# Designing a minibinder against an ABC-type metal transporter component

The target is the periplasmic component/surface adhesin of an ABC-type metal ion transport system from Saccharophagus degradans.

Target sequence: MKRKYLLQAALLLSGLLCTPFSTAANAQEHGAHTHGEADVLIILESTSLFITLESPAVNLLGFEHAPHTNKQKQLAKEVVAKLQKAEHFFAITPACVLKNNSVDFPFELENTSTHHVSTNGNHTSKEHHHDVSLNVEWQCKRTKKLEIDIKIFEEFKGFNSITAQWIAFDRQNAAKLNKHNSVVILEPAQ

Starting binder sequence: MPDERRKRRFLRMMLKMARYIARRRGRGTRKALRRLLEILRDYAEFQGIDFEELEEAFEELLERL

Here is the predicted structure of the unmutated complex.
Amino acid sequence: MKRKYLLQAALLLSGLLCTPFSTAANAQEHGAHTHGEADVLIILESTSLFITLESPAVNLLGFEHAPHTNKQKQLAKEVVAKLQKAEHFFAITPACVLKNNSVDFPFELENTSTHHVSTNGNHTSKEHHHDVSLNVEWQCKRTKKLEIDIKIFEEFKGFNSITAQWIAFDRQNAAKLNKHNSVVILEPAQ
Amino acid sequence: MPDERRKRRFLRMMLKMARYIARRRGRGTRKALRRLLEILRDYAEFQGIDFEELEEAFEELLERL
């Protein structure tokens, strides 16, 4: 049981996510647990809203390796370009002002000289299971309630679910999101 | 109990968020990073997670500002 920033149903839901039997456990060891799943962290500190989305590359690209063919390389460039437009993936009510965004993409891309795309994040770790990270910051007006609709399910069909965790108004909450339930509500305890 | 692997992923995501904030080098960057570190420590303490390596990475980030 958690006391600080912990919330009721979310921890129970994360335990229910692993319902496959022992056979599925072997598939999970080979990365099945990352296929179609992603994580979102949301922090509201005063009027600054920070969102980090982390996804296995397969959810966005359909493959888990560095792009090899020209078609794969072009797809990767298109995905990065989409991710650089954060307002397409997060509908925030009441509206906030976008301050910054960046994409951490695990593969090198030709002619990706944009200063907001990072490859390997200077850590130089070579991994065959690679994640894409999207980091976004908004400035919001002071409010009693902030709604965030995560639109990524409409843009990328490779996502089945997102585990969201958020810290706001001195509380921590979590929920499992999908295409039918994609809204996170940041509000004080009642 | 929640999966320890999932808890560690949450902590790594907080570190990634902190690195993002540090790269923008805007007004209030140091204050925002300190607050994220406090949140990270509180989470690790209540979850019973050994967080020392990630905390050291966070402190090194603050030193570069």

All structures and binding effects described here are computed, not measured.

Step 1. Arg9Gln + Tyr20Pro underperforms the starting binder by a wide margin in silico. Both positions lie in the binder's first helix, where Arg9 forms a salt bridge with target Asp39 and Tyr20 rests against target Asn100, Ser102 and Asn135. The variant cannot be placed reliably. Lost charge and a helix-breaking proline are both plausible causes.

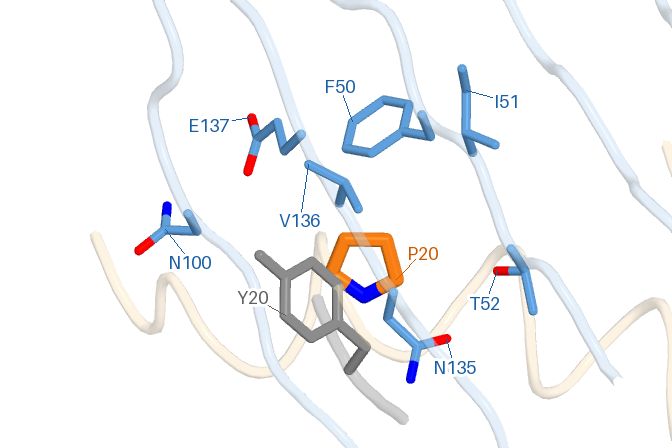
Tyr20Pro, overlaid on the earlier pose near target Asn100, Asn135 and Glu137, with the old side chain gray, the new one orange and target residues blue. Throughout, dashed lines are the polar contacts of just the one model drawn; the text counts only contacts that most of the models share.

Step 2. Arg9Glu + Met13Val also underperforms heavily in silico, again without a trustworthy pose. Glutamate would bring a negative charge toward target Asp39, while valine is probably too short to cover methionine's patch around target Leu41, Thr52 and Glu54. The starting binder remains the parent sequence, the best design so far.

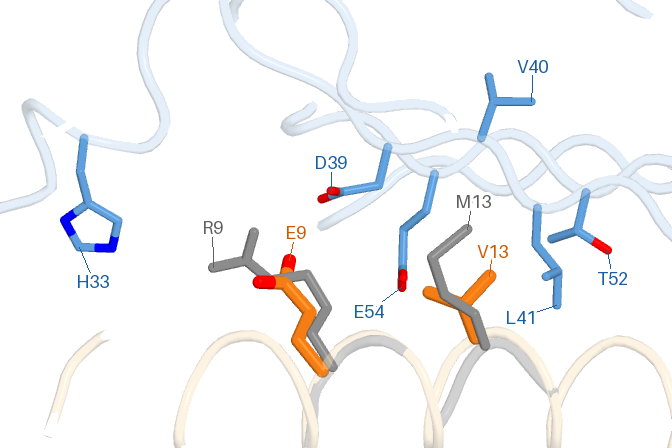
Arg9Glu + Met13Val, overlaid on the earlier pose near target Asp39, Leu41 and Glu54.

Step 3. Arg19His performs about as well as the parent sequence in silico and is not kept. Neither side chain at this first-helix position engages the target steadily, which may explain the tolerance.

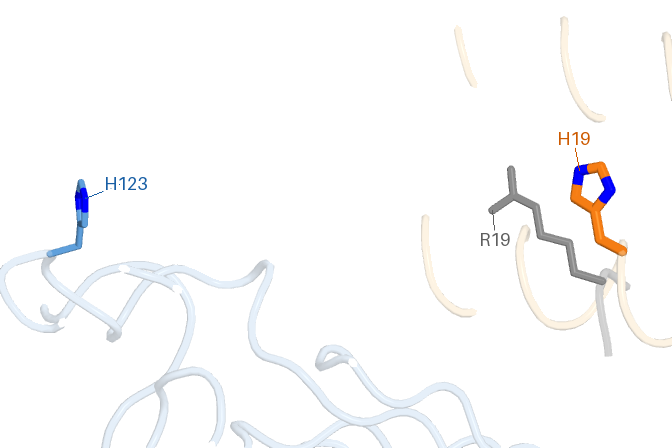
Arg19His with target His123.

Step 4. Met14Leu + Arg23Asn leaves the predicted performance essentially unchanged and is set aside. Leucine preserves methionine's hydrophobic contact with target Leu41, and binder position 23 has no lasting partner before or after.

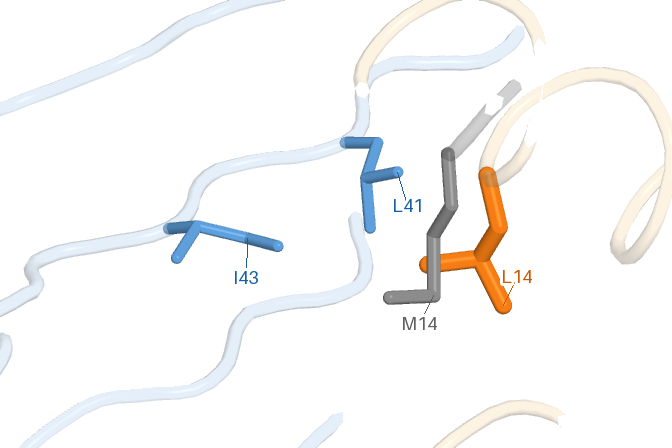
Met14Leu with target Leu41 and Ile43.

Step 5. Arg24Leu outperforms the parent sequence in silico and is carried forward. In the loop after the binder's first helix, leucine gives up a salt bridge to target Glu137 but still lies against that residue and Asn100. The pose adjusts, bringing binder Tyr20 against target Val136. Better seating of the neighboring ring may outweigh the lost ion pair.

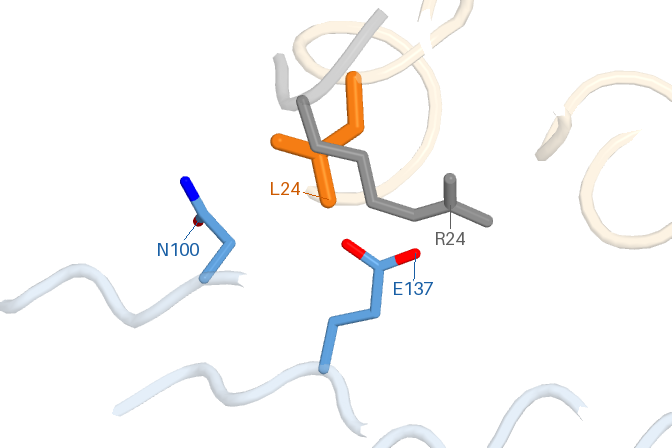
Arg24Leu with target Asn100 and Glu137, the old binder overlaid on the new pose.

Step 6. Tyr20Phe + Ala32Lys outperforms in silico, and both replacements are retained. Phenylalanine forgoes tyrosine's hydrogen bonds to target Asn100 and the Glu137 backbone, but its ring contacts extend to Asn101 and Glu137. In the binder's second helix, Lys32 keeps alanine's contact with target Phe50, leaves Glu45 and forms a salt bridge with Glu137. Broader packing, charge pairing or both could account for the gain.

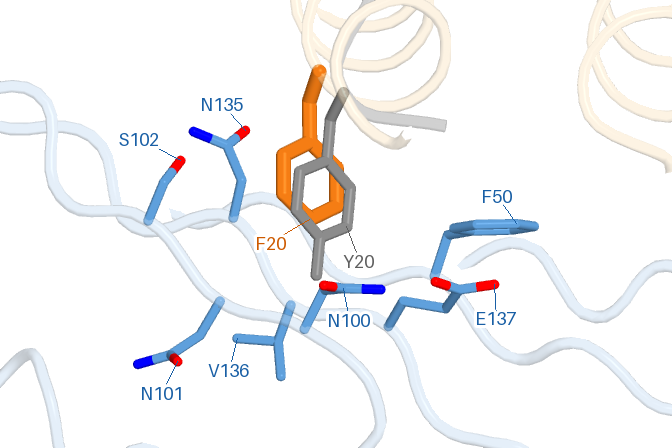
Tyr20Phe with target Phe50, Asn100, Asn135 and Glu137.

Step 7. With Met17Tyr + Tyr43Leu, the binder underperforms severely in silico and adopts a different pose. Met17 covers target Leu41, Ile43, Phe50 and Ile51, whereas tyrosine retains only Ile43. Binder position 43, in the second helix, moves from target Gln172 to Leu13. A rigid ring may fit poorly where flexible methionine sits, although either replacement could be responsible. Neither is kept.

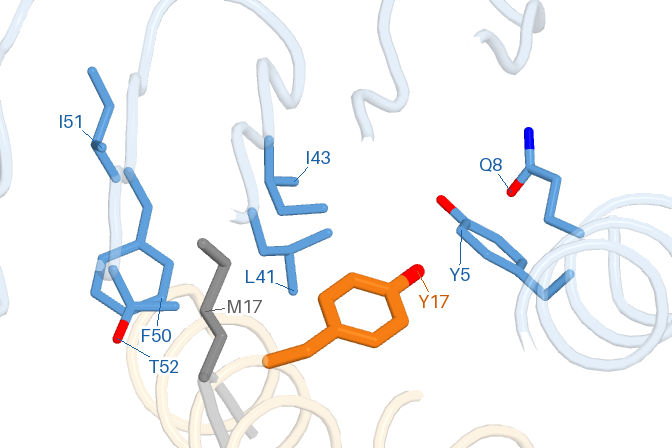
Met17Tyr with target Leu41, Ile43, Phe50 and Ile51.

Step 8. Leu24Asn + Gln47His outperforms in silico and becomes the parent sequence. Asparagine maintains the loop's contact with target Asn100, so leucine is apparently not required there. In the second helix, histidine makes a hydrogen bond to target Gln172 that glutamine does not. This bond is a plausible contributor, but binder Arg6 and Phe10 also gain contact with target Thr163 as the pose moves.

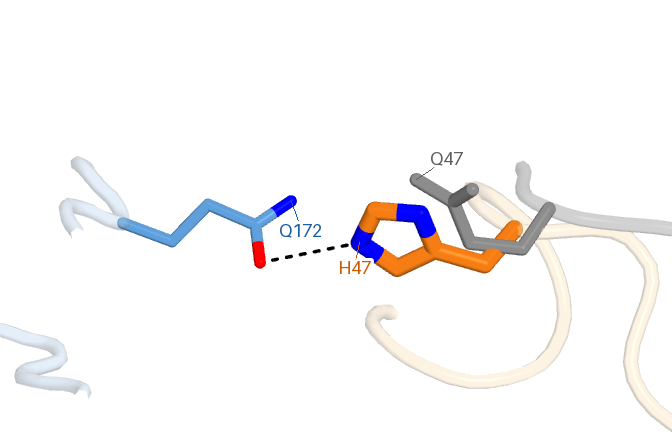
Gln47His with target Gln172.

Step 9. Met17Thr roughly matches the parent sequence in silico and is not adopted. The smaller side chain withdraws from target Leu41, Ile43 and Ile51, stays against Phe50 and hydrogen-bonds to Thr52. The polar interaction may offset the lost hydrophobic packing.

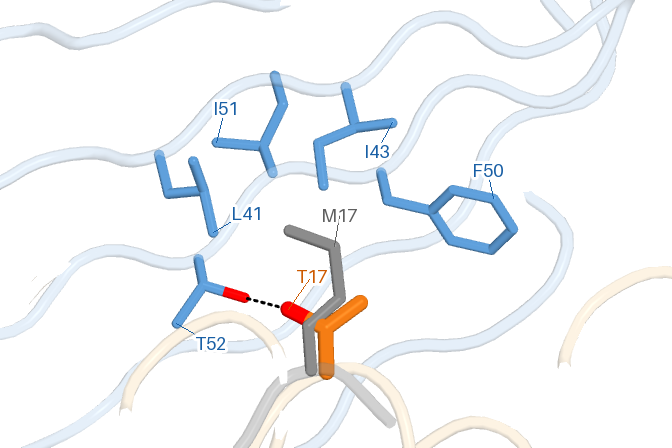
Met17Thr with target Leu41, Ile43, Phe50 and Thr52.

Step 10. The pair Arg6Met + Arg9Lys, early in the first helix, outperforms in silico and is retained. Met6 surrenders a salt bridge to target Asp39, keeps contact with Thr163 and adds packing and a backbone hydrogen bond with Gln165. Lys9 pairs with both target Asp39 and Glu54, where arginine pairs only with Asp39. Binder Arg5 now reaches Asp39 too. The acidic patch thus seems well served while methionine occupies an uncharged surface, though the two replacements share the credit.

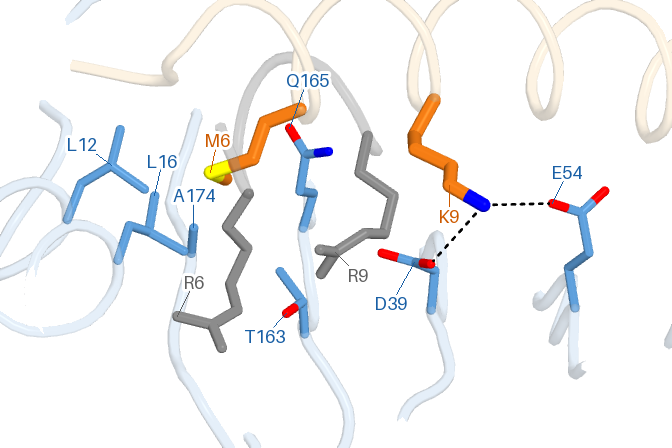
Arg6Met + Arg9Lys with target Asp39, Glu54, Thr163 and Gln165.

Step 11. Lys31Arg + Leu36Val, both in the second helix, underperforms in silico and is discarded. Position 31 has no regular target partner in either form, but the shorter Val36 only grazes target Phe50, against which leucine packs. Binder Arg5 and Met6 also lose their holds on target Asp39 and Gln165. Reduced hydrophobic reach is a reasonable suspect.

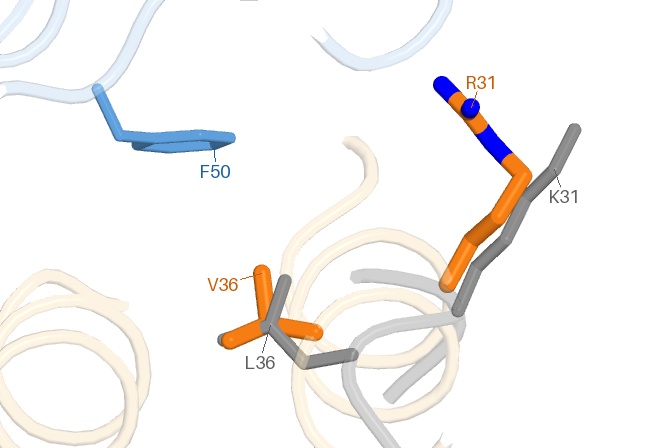
Lys31Arg + Leu36Val with target Phe50.

Step 12. Arg23Ser makes little difference in silico, and the parent sequence stands. By now binder Arg23 forms a salt bridge with target Asp104, which serine cannot replace. That ion pair appears dispensable, perhaps because it is exposed to water.

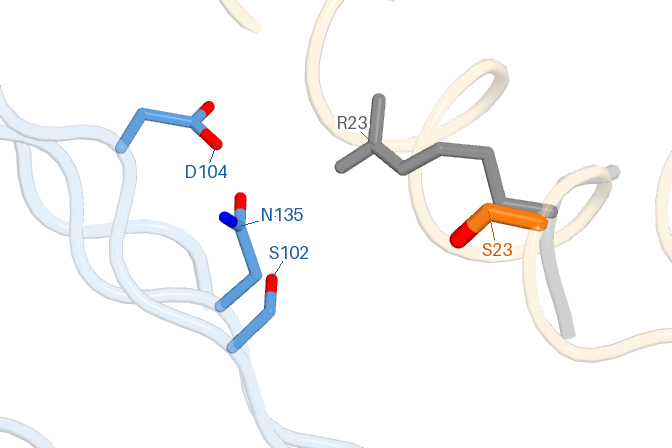
Arg23Ser with target Ser102, Asp104 and Asn135.

Step 13. Met14Ile + Met17Thr underperforms the parent sequence in silico and is dropped. Isoleucine keeps target Leu41 but loses Ile43, and threonine again trades packing for a hydrogen bond to target Thr52. The Arg5 and Met6 contacts lost in step 11 disappear here too. Since Met17Thr alone is tolerated, the cost may come from isoleucine or from shortening both methionines over the same patch.

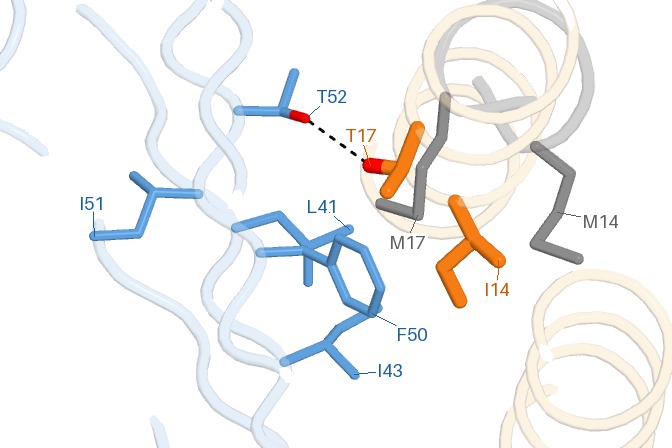
Met14Ile + Met17Thr with target Leu41, Ile43, Phe50 and Thr52.

Step 14. Met17Thr + Gly28Asp likewise underperforms in silico and is not kept. Threonine behaves as before, and binder position 28 stays clear of the target, yet Arg5 and Met6 again release target Asp39 and Gln165. Glycine may allow a loop conformation that aspartate disfavors, repositioning the helices indirectly.

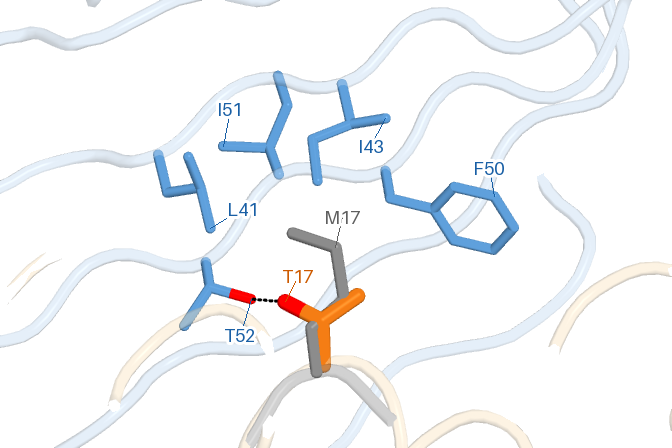
Met17Thr with target Leu41, Ile43, Phe50 and Thr52.

Step 15. Arg64Ala is level with the parent sequence in silico and is left out. The position lies in the binder's third helix, away from the target, consistent with the lack of effect.

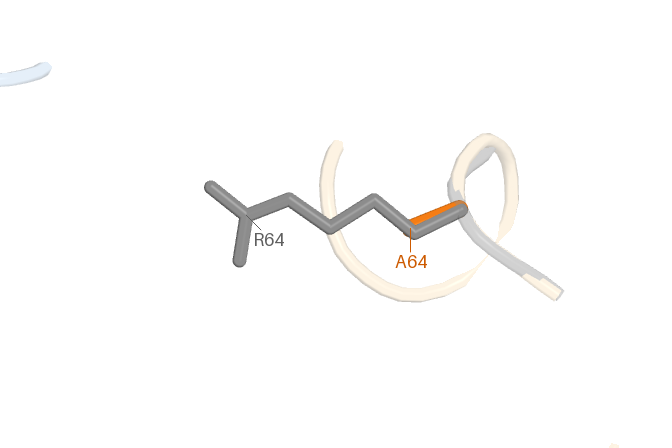
Arg64Ala, the old binder overlaid on the new pose, with no target residue near enough to draw.

Step 16. Lys31Arg + Phe58Tyr underperforms sharply in silico and is rejected. Neither position holds a steady target contact before or after, although binder Arg5 loses target Asp39 and Met6 loses Thr163. The contacts do not explain so large a decline; the added hydroxyl in the third helix might disturb the binder's own packing.

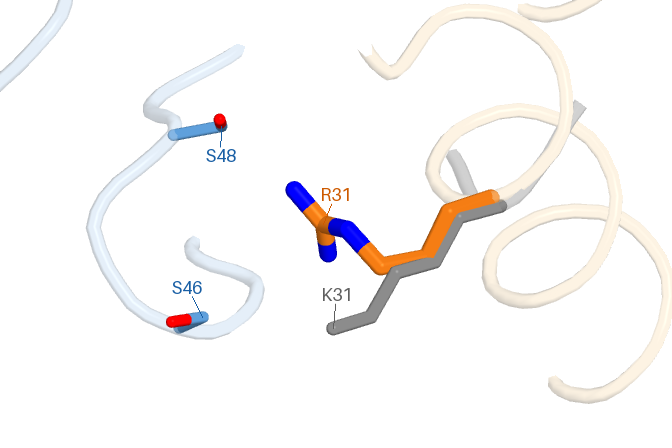
Lys31Arg with target Ser46 and Ser48.

Step 17. For Lys9Arg + Arg23Leu, the result is marked underperformance in silico, so the parent sequence stays. Arg9 keeps the salt bridge to target Asp39 but not the one to Glu54, and binder Arg5 loses Asp39. Leu23 gives up target Asp104, a loss tolerated with serine. This points toward position 9, although arginine serves there in earlier parents and a penalty from leucine cannot be excluded.

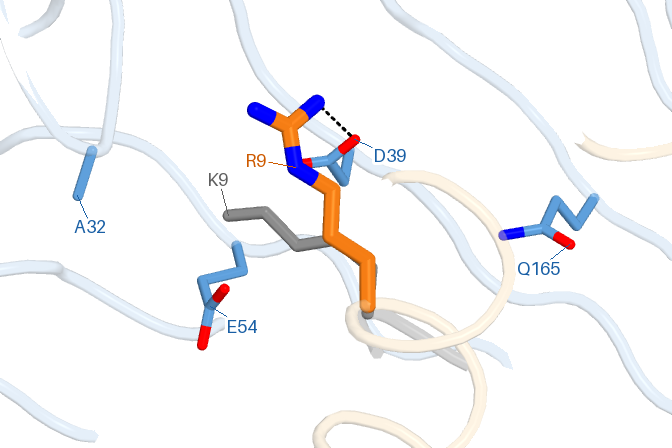
Lys9Arg with target Asp39, Glu54 and Gln165.

Step 18. Arg23Asp + Lys31Arg neither outperforms nor underperforms appreciably in silico and is not retained. The salt bridge to target Asp104 disappears, and binder Arg31 finds no stable partner. Its tolerance here suggests that Leu36Val and Phe58Tyr are the likelier liabilities in steps 11 and 16.

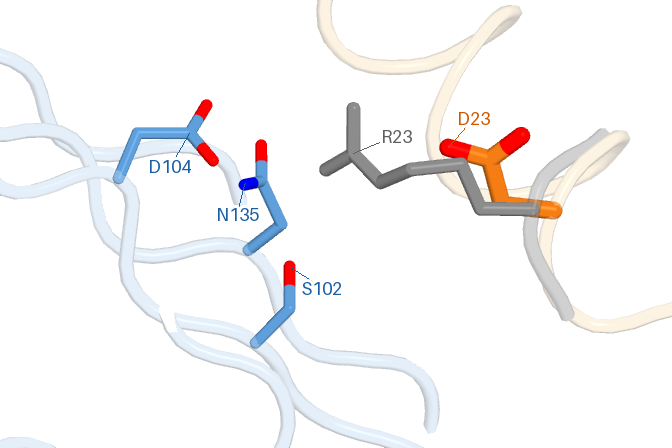
Arg23Asp with target Ser102, Asp104 and Asn135.

The best design overall is that of step 10. It carries Arg6Met + Arg9Lys + Tyr20Phe + Arg24Asn + Ala32Lys + Gln47His and far outperforms the starting binder in silico, with a confidently predicted interface.

Final binder sequence: MPDERMKRKFLRMMLKMARFIARNRGRGTRKKLRRLLEILRDYAEFHGIDFEELEEAFEELLERL

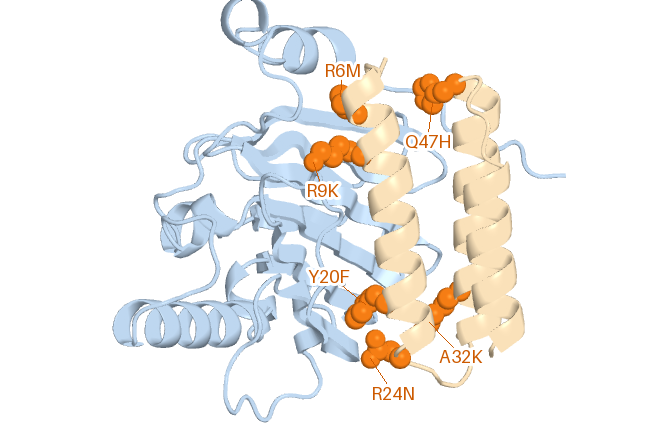
The final complex, with the target pale blue, the binder pale orange and side chains that differ from the start as orange spheres.

The predictions favor a binder that lays two helices across the target's strands. At the center, binder Phe10, Met13, Met14, Met17, Ile21 and Leu36 provide hydrophobic cover for target Leu41, Ile43 and Phe50. Around them, positive side chains meet the target's acids: binder Arg5, Lys9, Arg12 and Lys16 at Asp39 and Glu54, Arg35 at Glu45, and Lys32 at Glu137. The favored design also has an aromatic ring at position 20 beside target Asn100 and Asn135, an uncharged residue at 24, methionine at 6 against target Gln165, and a hydrogen-bonding histidine at 47 for target Gln172. Binder positions 19, 23, 31 and 64 accept at least some replacements.

The predictions disfavor variants that remove the positive charge at binder position 9, put proline in the first helix or tyrosine at 17, shorten the side chains at 13, 14 or 36 to valine or isoleucine, or alter Gly28 or Phe58. Each warning rests on paired replacements, so the individual causes remain inferences.